# Side-chain changes in a minibinder against the exodeoxyribonuclease 7 small subunit

The binder covers a mostly helical surface on the exodeoxyribonuclease 7 small subunit of Nocardia farcinica. Leucines, valines, a tryptophan and a tyrosine lie on this surface among several glutamates and arginines.

Target sequence: MADSDKDELAEIAGFGYERARDELVNVVKMLEQGGMDLDESLALWERGEALANRCEEHLAGARKRVEDALAGSESDES

Starting binder, 85 residues: PSPAEVRAAEAKGREAEAILYEFNRRNPRVTFEEVEAKPAEIIEKYKDEAPQEFIMAGLRNALIGRLKDRIRANDTPDGKALMNQ

The two are predicted to dock like this:
Amino acid sequence: MADSDKDELAEIAGFGYERARDELVNVVKMLEQGGMDLDESLALWERGEALANRCEEHLAGARKRVEDALAGSESDES
Amino acid sequence: PSPAEVRAAEAKGREAEAILYEFNRRNPRVTFEEVEAKPAEIIEKYKDEAPQEFIMAGLRNALIGRLKDRIRANDTPDGKALMNQ
């Protein structure tokens, strides 16, 4: 069963922004060093893409919360 | 390998890099299955065109470049301000 693969990706879904960003930087450093086989390179790439997506999710969520707060202020004028 | 063969292999690596980079640009919300499948598809496409090392180097360059771009996007003053609130 591939439960361990799902657990690794599910763990990223729980990462805060700074942790996801720090781990993404580390993935890039590992890819730049090279010396890994195909399977290792693909696993790092998949992890890096998930970490980048997580970072973008945090930024989008923060933007939405600001937008909702501004919209809520306008709605309260009634 | 001859100098001409090395140049041809390097060109194939650049083709592979461009394919993956363009795929990622056109699909910013790539699913896990697509992230895993696309590099393997490109490697298979080029397996008789160039040694695998040249194709892998191209793919790695595309991945590095894309991930660095995404880090840089998060490292802007706007991104930092949003996350510090």
């Amino acid at each position: 069963m591939a439960d361990s693969d799902k657990d690794e990706l599910a763990e990223i879904a729980g990462f805060g922004y700074e942790r996801a960003r720090d781990e993404l930087v580390n993935v890039v450093k590992m890819l730049e060093q090279g010396g890994m086989d195909l399977d290792e390179s693909l696993a790092l790439w998949e992890r890096g893409e998930a970490l980048a997506n997580r970072c973008e999710e945090h930024l989008a969520g923060a933007r939405k919360r600001v937008e909702d707060a501004l919209a809520g202020s306008e709605s309260d004028e009634s | 390998p001859s100098p001409a063969e090395v140049r041809a292999a390097e060109a194939k690596g650049r083709e592979a890099e461009a394919i993956l980079y363009e795929f990622n640009r056109r699909n910013p919300r790539v699913t896990f299955e697509e992230v895993e499948a696309k590099p393997a598809e490109i490697i298979e496409k080029y397996k008789d065109e160039a040694p695998q090392e040249f194709i892998m180097a191209g793919l790695r360059n595309a991945l590095i470049g894309r991930l660095k771009d995404r880090i840089r996007a998060n490292d802007t003053p706007d991104g930092k301000a949003l996350m510090n609130q």

All structures and effects on binding described here are computed, and none is measured. Each step alters the template, meaning the best design so far.

## The end of binder helix 3 and the flanking contacts

Step 1 changes Asn74 to Ile. By the model's reckoning, this variant binds more strongly than the starting design, and it becomes the template. Near the end of helix 3, Asn74 makes a backbone hydrogen bond with target Tyr17 and touches target Leu59. Isoleucine gives up that bond but settles against target Tyr17, Ala52, Cys55 and Leu59, a largely nonpolar patch that plausibly suits a hydrocarbon better than an amide.

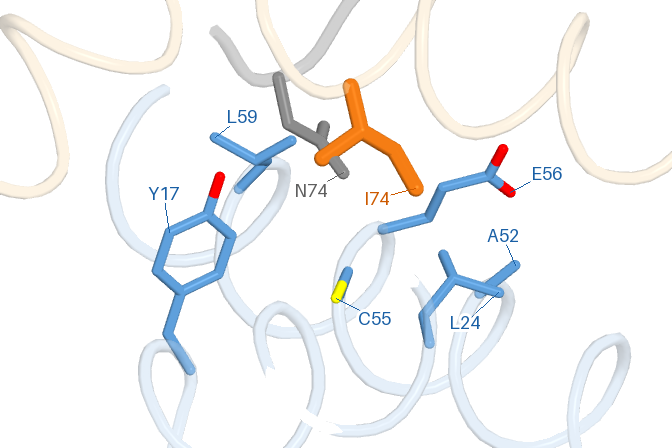
Asn74 to Ile, with the old side chain in gray, the new one in orange and target residues, including Tyr17, Ala52, Cys55 and Leu59, in blue. Dashes in these pictures mark polar contacts in a single prediction; the text goes by what most predictions agree on, which may be fewer bonds.

Step 2 makes two changes, Val35 to Ala and Met83 to Pro: likely a poorer binder than the template. In helix 2, Val35 rests on target Trp45 and Glu46, whereas alanine only grazes Leu42 and Trp45. In helix 4, Met83 lies against target Tyr17, His58 and Leu59, whereas proline sits by Val66 and Leu70. Either loss of packing could be responsible, and neither change is kept.

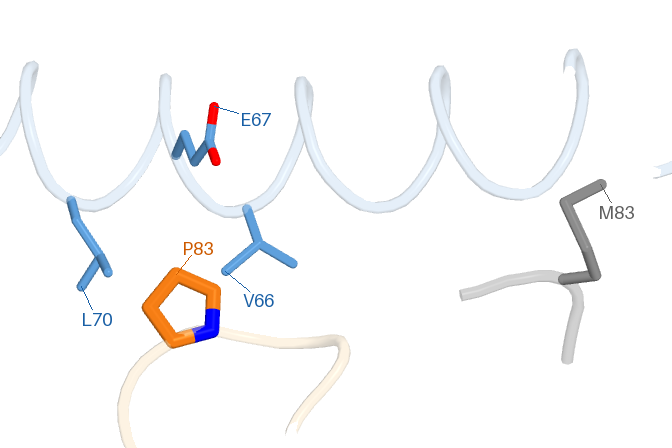
Met83 to Pro near target Val66, Glu67 and Leu70, with the old binder superimposed on the new pose.

Step 3 combines Met56 to Glu with Ala81 to Tyr. Probably, the pair leaves the binder holding the target more tightly, and both changes are carried forward. Binder residue 56, in helix 3, touches target Leu38 before and after, while residue 81, in helix 4, has no lasting target contact in either form. Binder Leu59 now reaches target Leu38, and binder Ile74 reaches target Glu56, but the contacts do not clearly explain the gain.

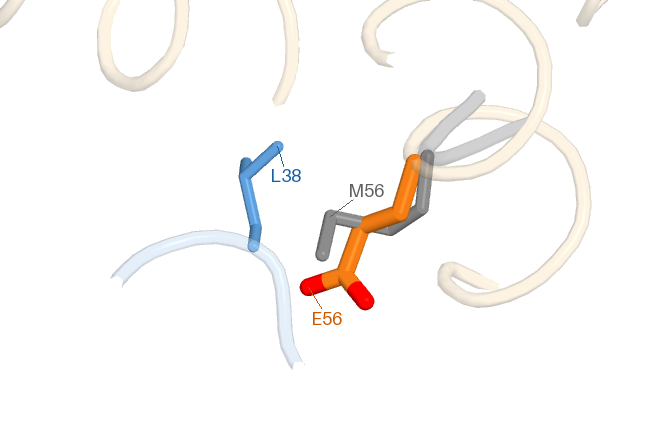
Met56 to Glu beside target Leu38.

## Binder helices 2 and 3 against the target's glutamates

Step 4 changes Phe32 to Arg. The model rates this variant a stronger binder than the template, which it replaces. Phe32, in helix 2, lies against target Leu9 and Glu46. Arginine keeps the Glu46 contact and adds a salt bridge to it. Pairing with this acid appears to outweigh the loss of another salt bridge, between binder Arg66 and target Glu49.

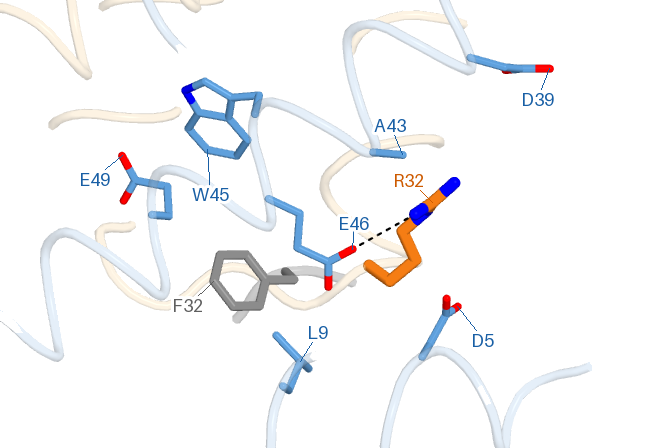
Phe32 to Arg among target residues including Leu9, Trp45, Glu46 and Glu49.

Step 5 introduces Pro28 to Ile and Ile64 to Trp: likely a far poorer binder, and the template stands. Binder Pro28, in a loop, only brushes target Glu49, while Ile64 in helix 3 meets target Leu31 and Glu32. The variant cannot be placed reliably on the target, so its contacts are unknown. Crowding by the indole and loosening of the loop are both possible causes.

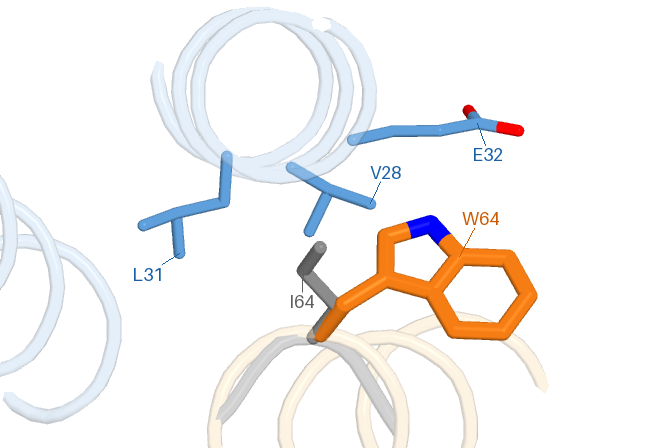
Ile64 to Trp with target Val28, Leu31 and Glu32.

Step 6, Arg70 to Met, probably leaves the binder attached less tightly and is not kept. From helix 3, Arg70 forms salt bridges with target Glu49 and Glu56, hydrogen-bonds to Asn53 and touches Ala52. Methionine retains only the Ala52 contact, which suggests that this acidic stretch needs the charged, hydrogen-bonding tip of arginine.

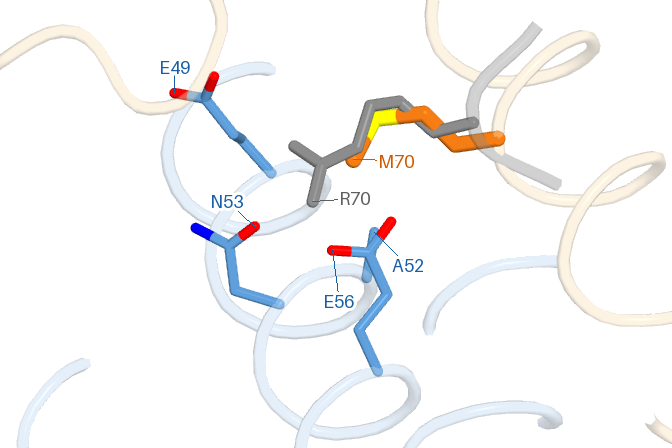
Arg70 to Met with target Glu49, Ala52, Asn53 and Glu56.

Step 7 pairs Arg32 to Leu with Leu63 to Met. By the model's estimate, the variant is a much weaker binder than the template, and it is set aside. Binder Leu32 loses the salt bridge to target Glu46 and scarcely reaches Trp45. In helix 3, Met63 meets the same target residues as the leucine it replaces: Ser41, Leu42 and Trp45. The lost charge pair and the more flexible methionine may both contribute, but their effects cannot be separated.

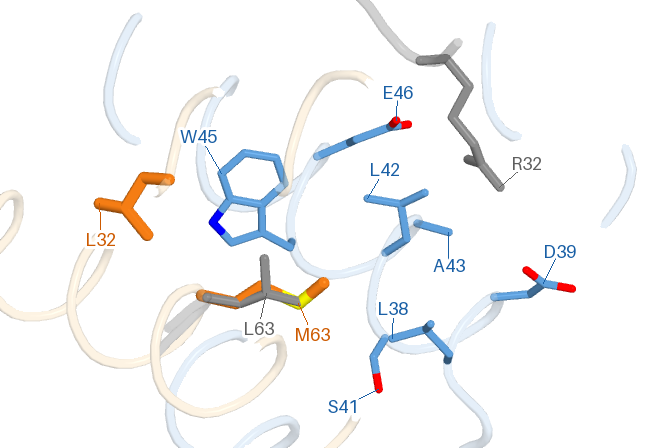
Leu63 to Met and Arg32 to Leu near target Ser41, Leu42, Trp45 and Glu46.

Step 8 makes the single change Arg32 to Val: likely a poorer binder than the template, so arginine stays. Valine contacts target Trp45, Glu46 and Glu49 but cannot form a salt bridge, and binder Glu36 now lies close to the like-charged target Glu46. A less favorable balance of charge is a reasonable explanation.

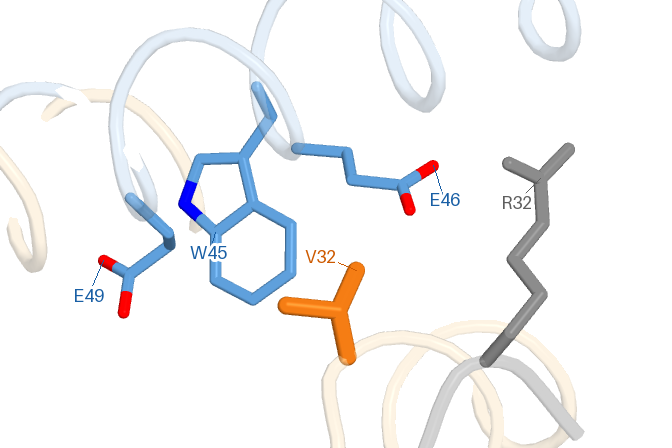
Arg32 to Val by target Trp45, Glu46 and Glu49, with the old binder overlaid on the new pose.

## The nonpolar contacts of binder helices 3 and 4

Step 9, Met83 to Gly, probably loosens the binder's hold and is not retained. Glycine has no side chain to cover target Tyr17, His58 and Leu59, and it only skims target Glu74. The salt bridge from binder Arg32 to target Glu46 also disappears. Methionine therefore seems to help anchor helix 4, consistent with step 2.

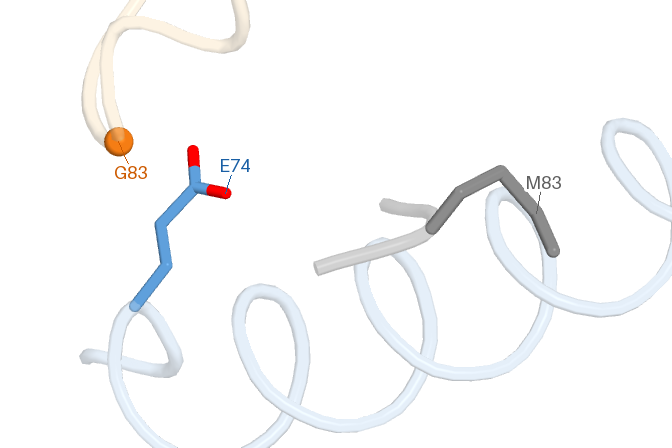
Met83 to Gly near target Glu74, with the old binder superimposed on the new pose.

Step 10 combines Ile43 to Phe with Ile74 to Arg. The model judges the variant far weaker than the template, which is unchanged. In helix 2, Phe43 makes fuller contact with target Leu38 than isoleucine does. Binder Arg74 gains a salt bridge to target Glu56 but leaves Tyr17, Ala52 and Cys55. Uncovering that patch is a plausible cost, although the phenylalanine may share the blame.

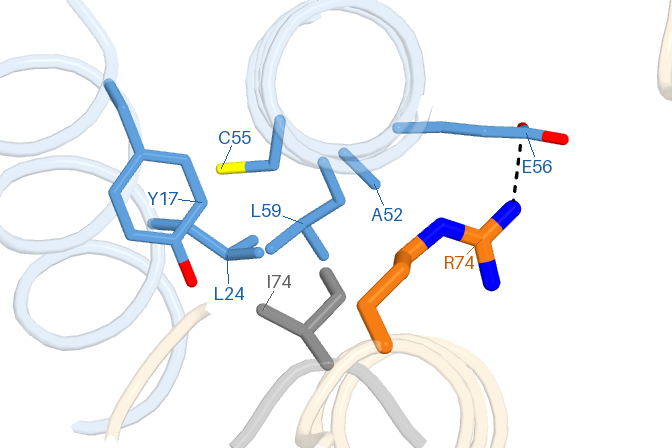
Ile74 to Arg with target Tyr17, Ala52, Cys55, Glu56 and Leu59.

Step 11 brings Val35 to Ile and Ile71 to Trp: likely a poorer binder, and neither is kept. Both larger side chains keep their target partners, Leu42 and Trp45 for residue 35, and Leu24 and Val25 for residue 71 in helix 3. Elsewhere, target Trp45 loses its contact with binder Asn24 and its backbone hydrogen bond with binder Leu63, so the extra bulk may shift the fit.

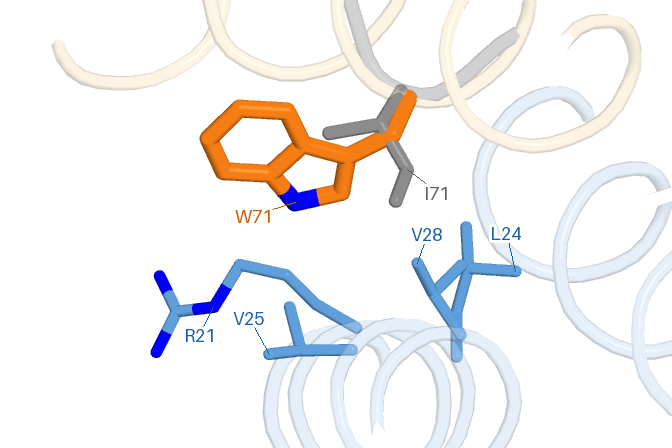
Ile71 to Trp with target Arg21, Leu24, Val25 and Val28.

Step 12 joins Arg32 to Leu with Leu82 to Glu. Probably, the pair leaves binding much weaker, and the template remains. Binder Leu32 touches target Leu42 and Glu46 without the former salt bridge. In helix 4, Leu82 lies along target Ala62, Arg63 and Val66, whereas glutamate finds no stable partner. Losing this nonpolar contact may account for much of the drop, although it is not tested alone.

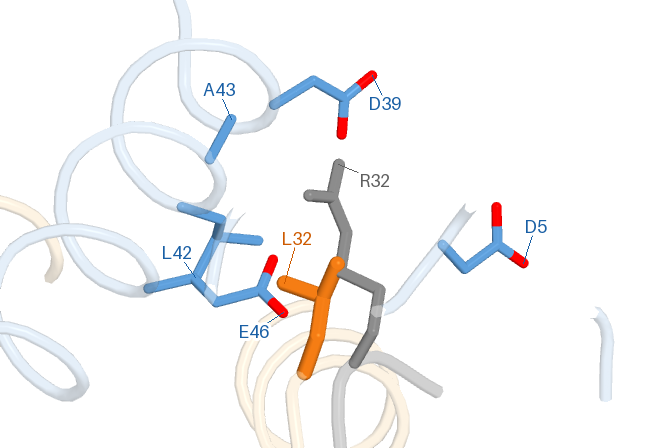
Arg32 to Leu near target Asp39, Leu42, Ala43 and Glu46.

Step 13 changes Ile71 to Gln. By the model's reckoning, the variant binds about as well as the template, which keeps isoleucine. Ile71 sits against target Leu24 and Val25, while glutamine makes only glancing contact with these and Val28. Either this packing matters little, or new hydrogen bonds compensate, from binder Arg29 to target Asn53 and from binder Arg60 to the backbone of target Leu31.

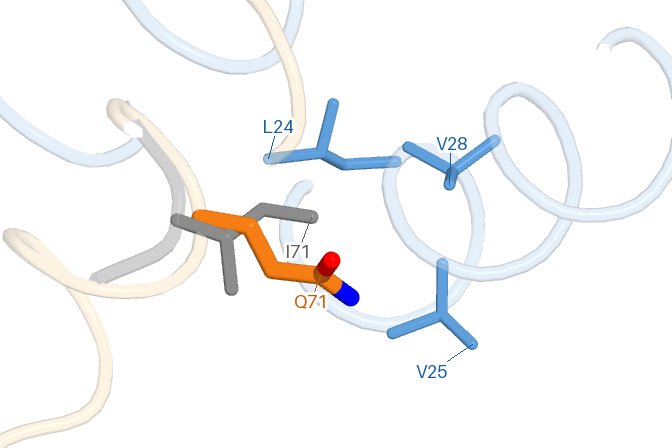
Ile71 to Gln with target Leu24, Val25 and Val28.

## Along the target helix bearing Trp45

Step 14 makes the changes Arg32 to Leu and Pro39 to Ala: likely a better binder, and the new template. Binder Leu32 trades the salt bridge for packing across target Leu42, Trp45 and Glu46. Ala39, also in helix 2, gives up proline's contact with target Leu42. Binder Arg66 now meets target Trp45 and regains its salt bridge to Glu49. Removing proline may let the helix seat leucine better than in steps 7 and 12, but neither change is isolated.

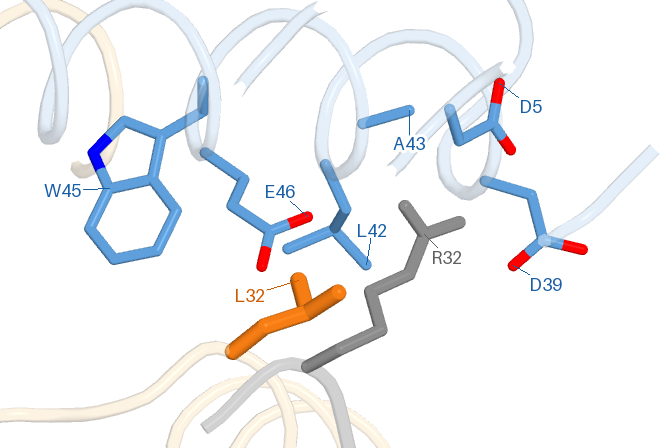
Arg32 to Leu among target residues including Leu42, Trp45 and Glu46.

Step 15 combines Leu67 to Asp with Ile74 to Tyr. The pair probably leaves the binder far less tightly bound and is dropped. In helix 3, Leu67 contacts target Val28, Trp45, Gly48 and Glu49. Aspartate instead puts a negative charge against the target's nonpolar Leu24 and Val28, close to Glu49. Binder Tyr74 keeps most of isoleucine's partners and adds hydrogen bonds, so the aspartate looks the likelier cause, though the bulky ring is not excluded.

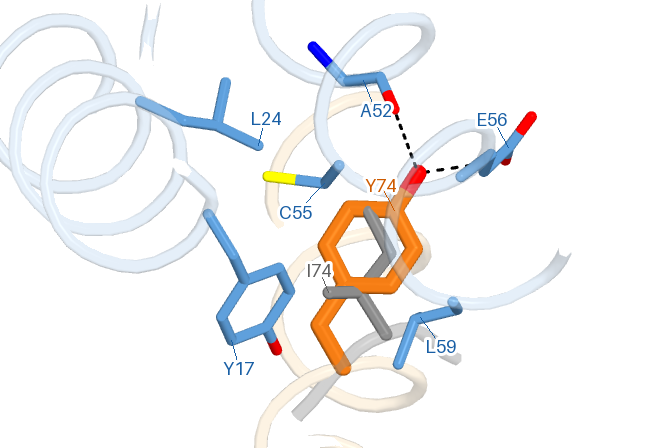
Ile74 to Tyr with target Tyr17, Leu24, Ala52, Cys55, Glu56 and Leu59.

Step 16 pairs Leu63 to Ile with Asp75 to Glu. The model finds the variant about as good a binder as the template, which is retained. Like leucine, binder Ile63 touches target Ser41, Leu42 and Trp45, and it adds a backbone hydrogen bond with Trp45. In the binder loop, Glu75 leans on target Arg21, which aspartate hardly reaches. These gains may be offset as binder Arg66 loses contact with target Trp45, and binder Ile74 with target Glu56.

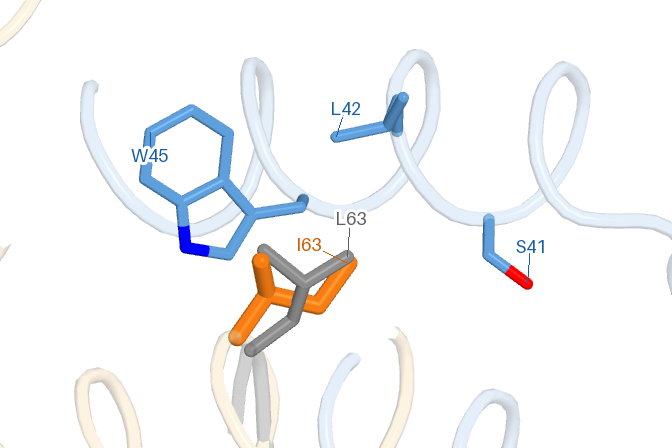
Leu63 to Ile with target Ser41, Leu42 and Trp45.

## The whole interface

The best design is the template from step 14: PSPAEVRAAEAKGREAEAILYEFNRRNPRVTLEEVEAKAAEIIEKYKDEAPQEFIEAGLRNALIGRLKDRIRAIDTPDGKYLMNQ

It differs from the start by Phe32 to Leu, Pro39 to Ala, Met56 to Glu, Asn74 to Ile and Ala81 to Tyr. It is predicted to bind far better than the start, and its interface is modelled with confidence.

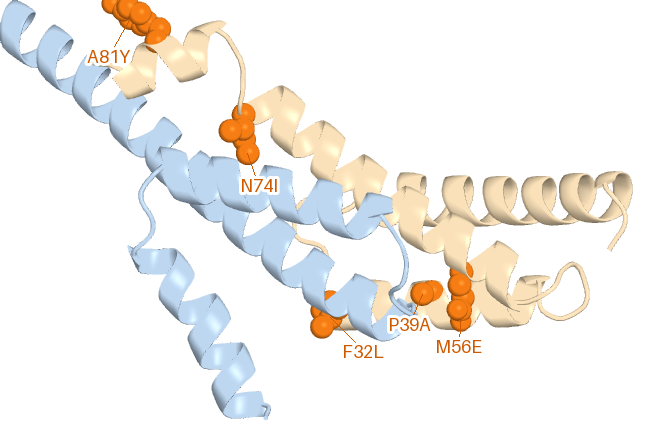
The final complex, with the target in pale blue, the binder in pale orange and the side chains that differ from the start as orange spheres.

The predictions favor a binder that covers this target's nonpolar patches with medium-sized hydrophobic side chains and meets its glutamates with positive charges. Single changes support binder Ile74 and Met83 around target Tyr17 and Leu59, and binder Arg70 between target Glu49 and Glu56. Paired changes suggest, less firmly, keeping binder Val35, Leu67 and Leu82, with leucine or isoleucine at position 63 against target Trp45. At binder position 32, arginine is favored over phenylalanine or valine, and leucine comes out ahead only alongside Ala39. Position 71 tolerates glutamine.

The predictions disfavor removing the side chain at binder position 83 or the charge at 70. With the uncertainty of paired changes, they also argue against charged residues at 67, 74 and 82, and against tryptophan at 64 or 71.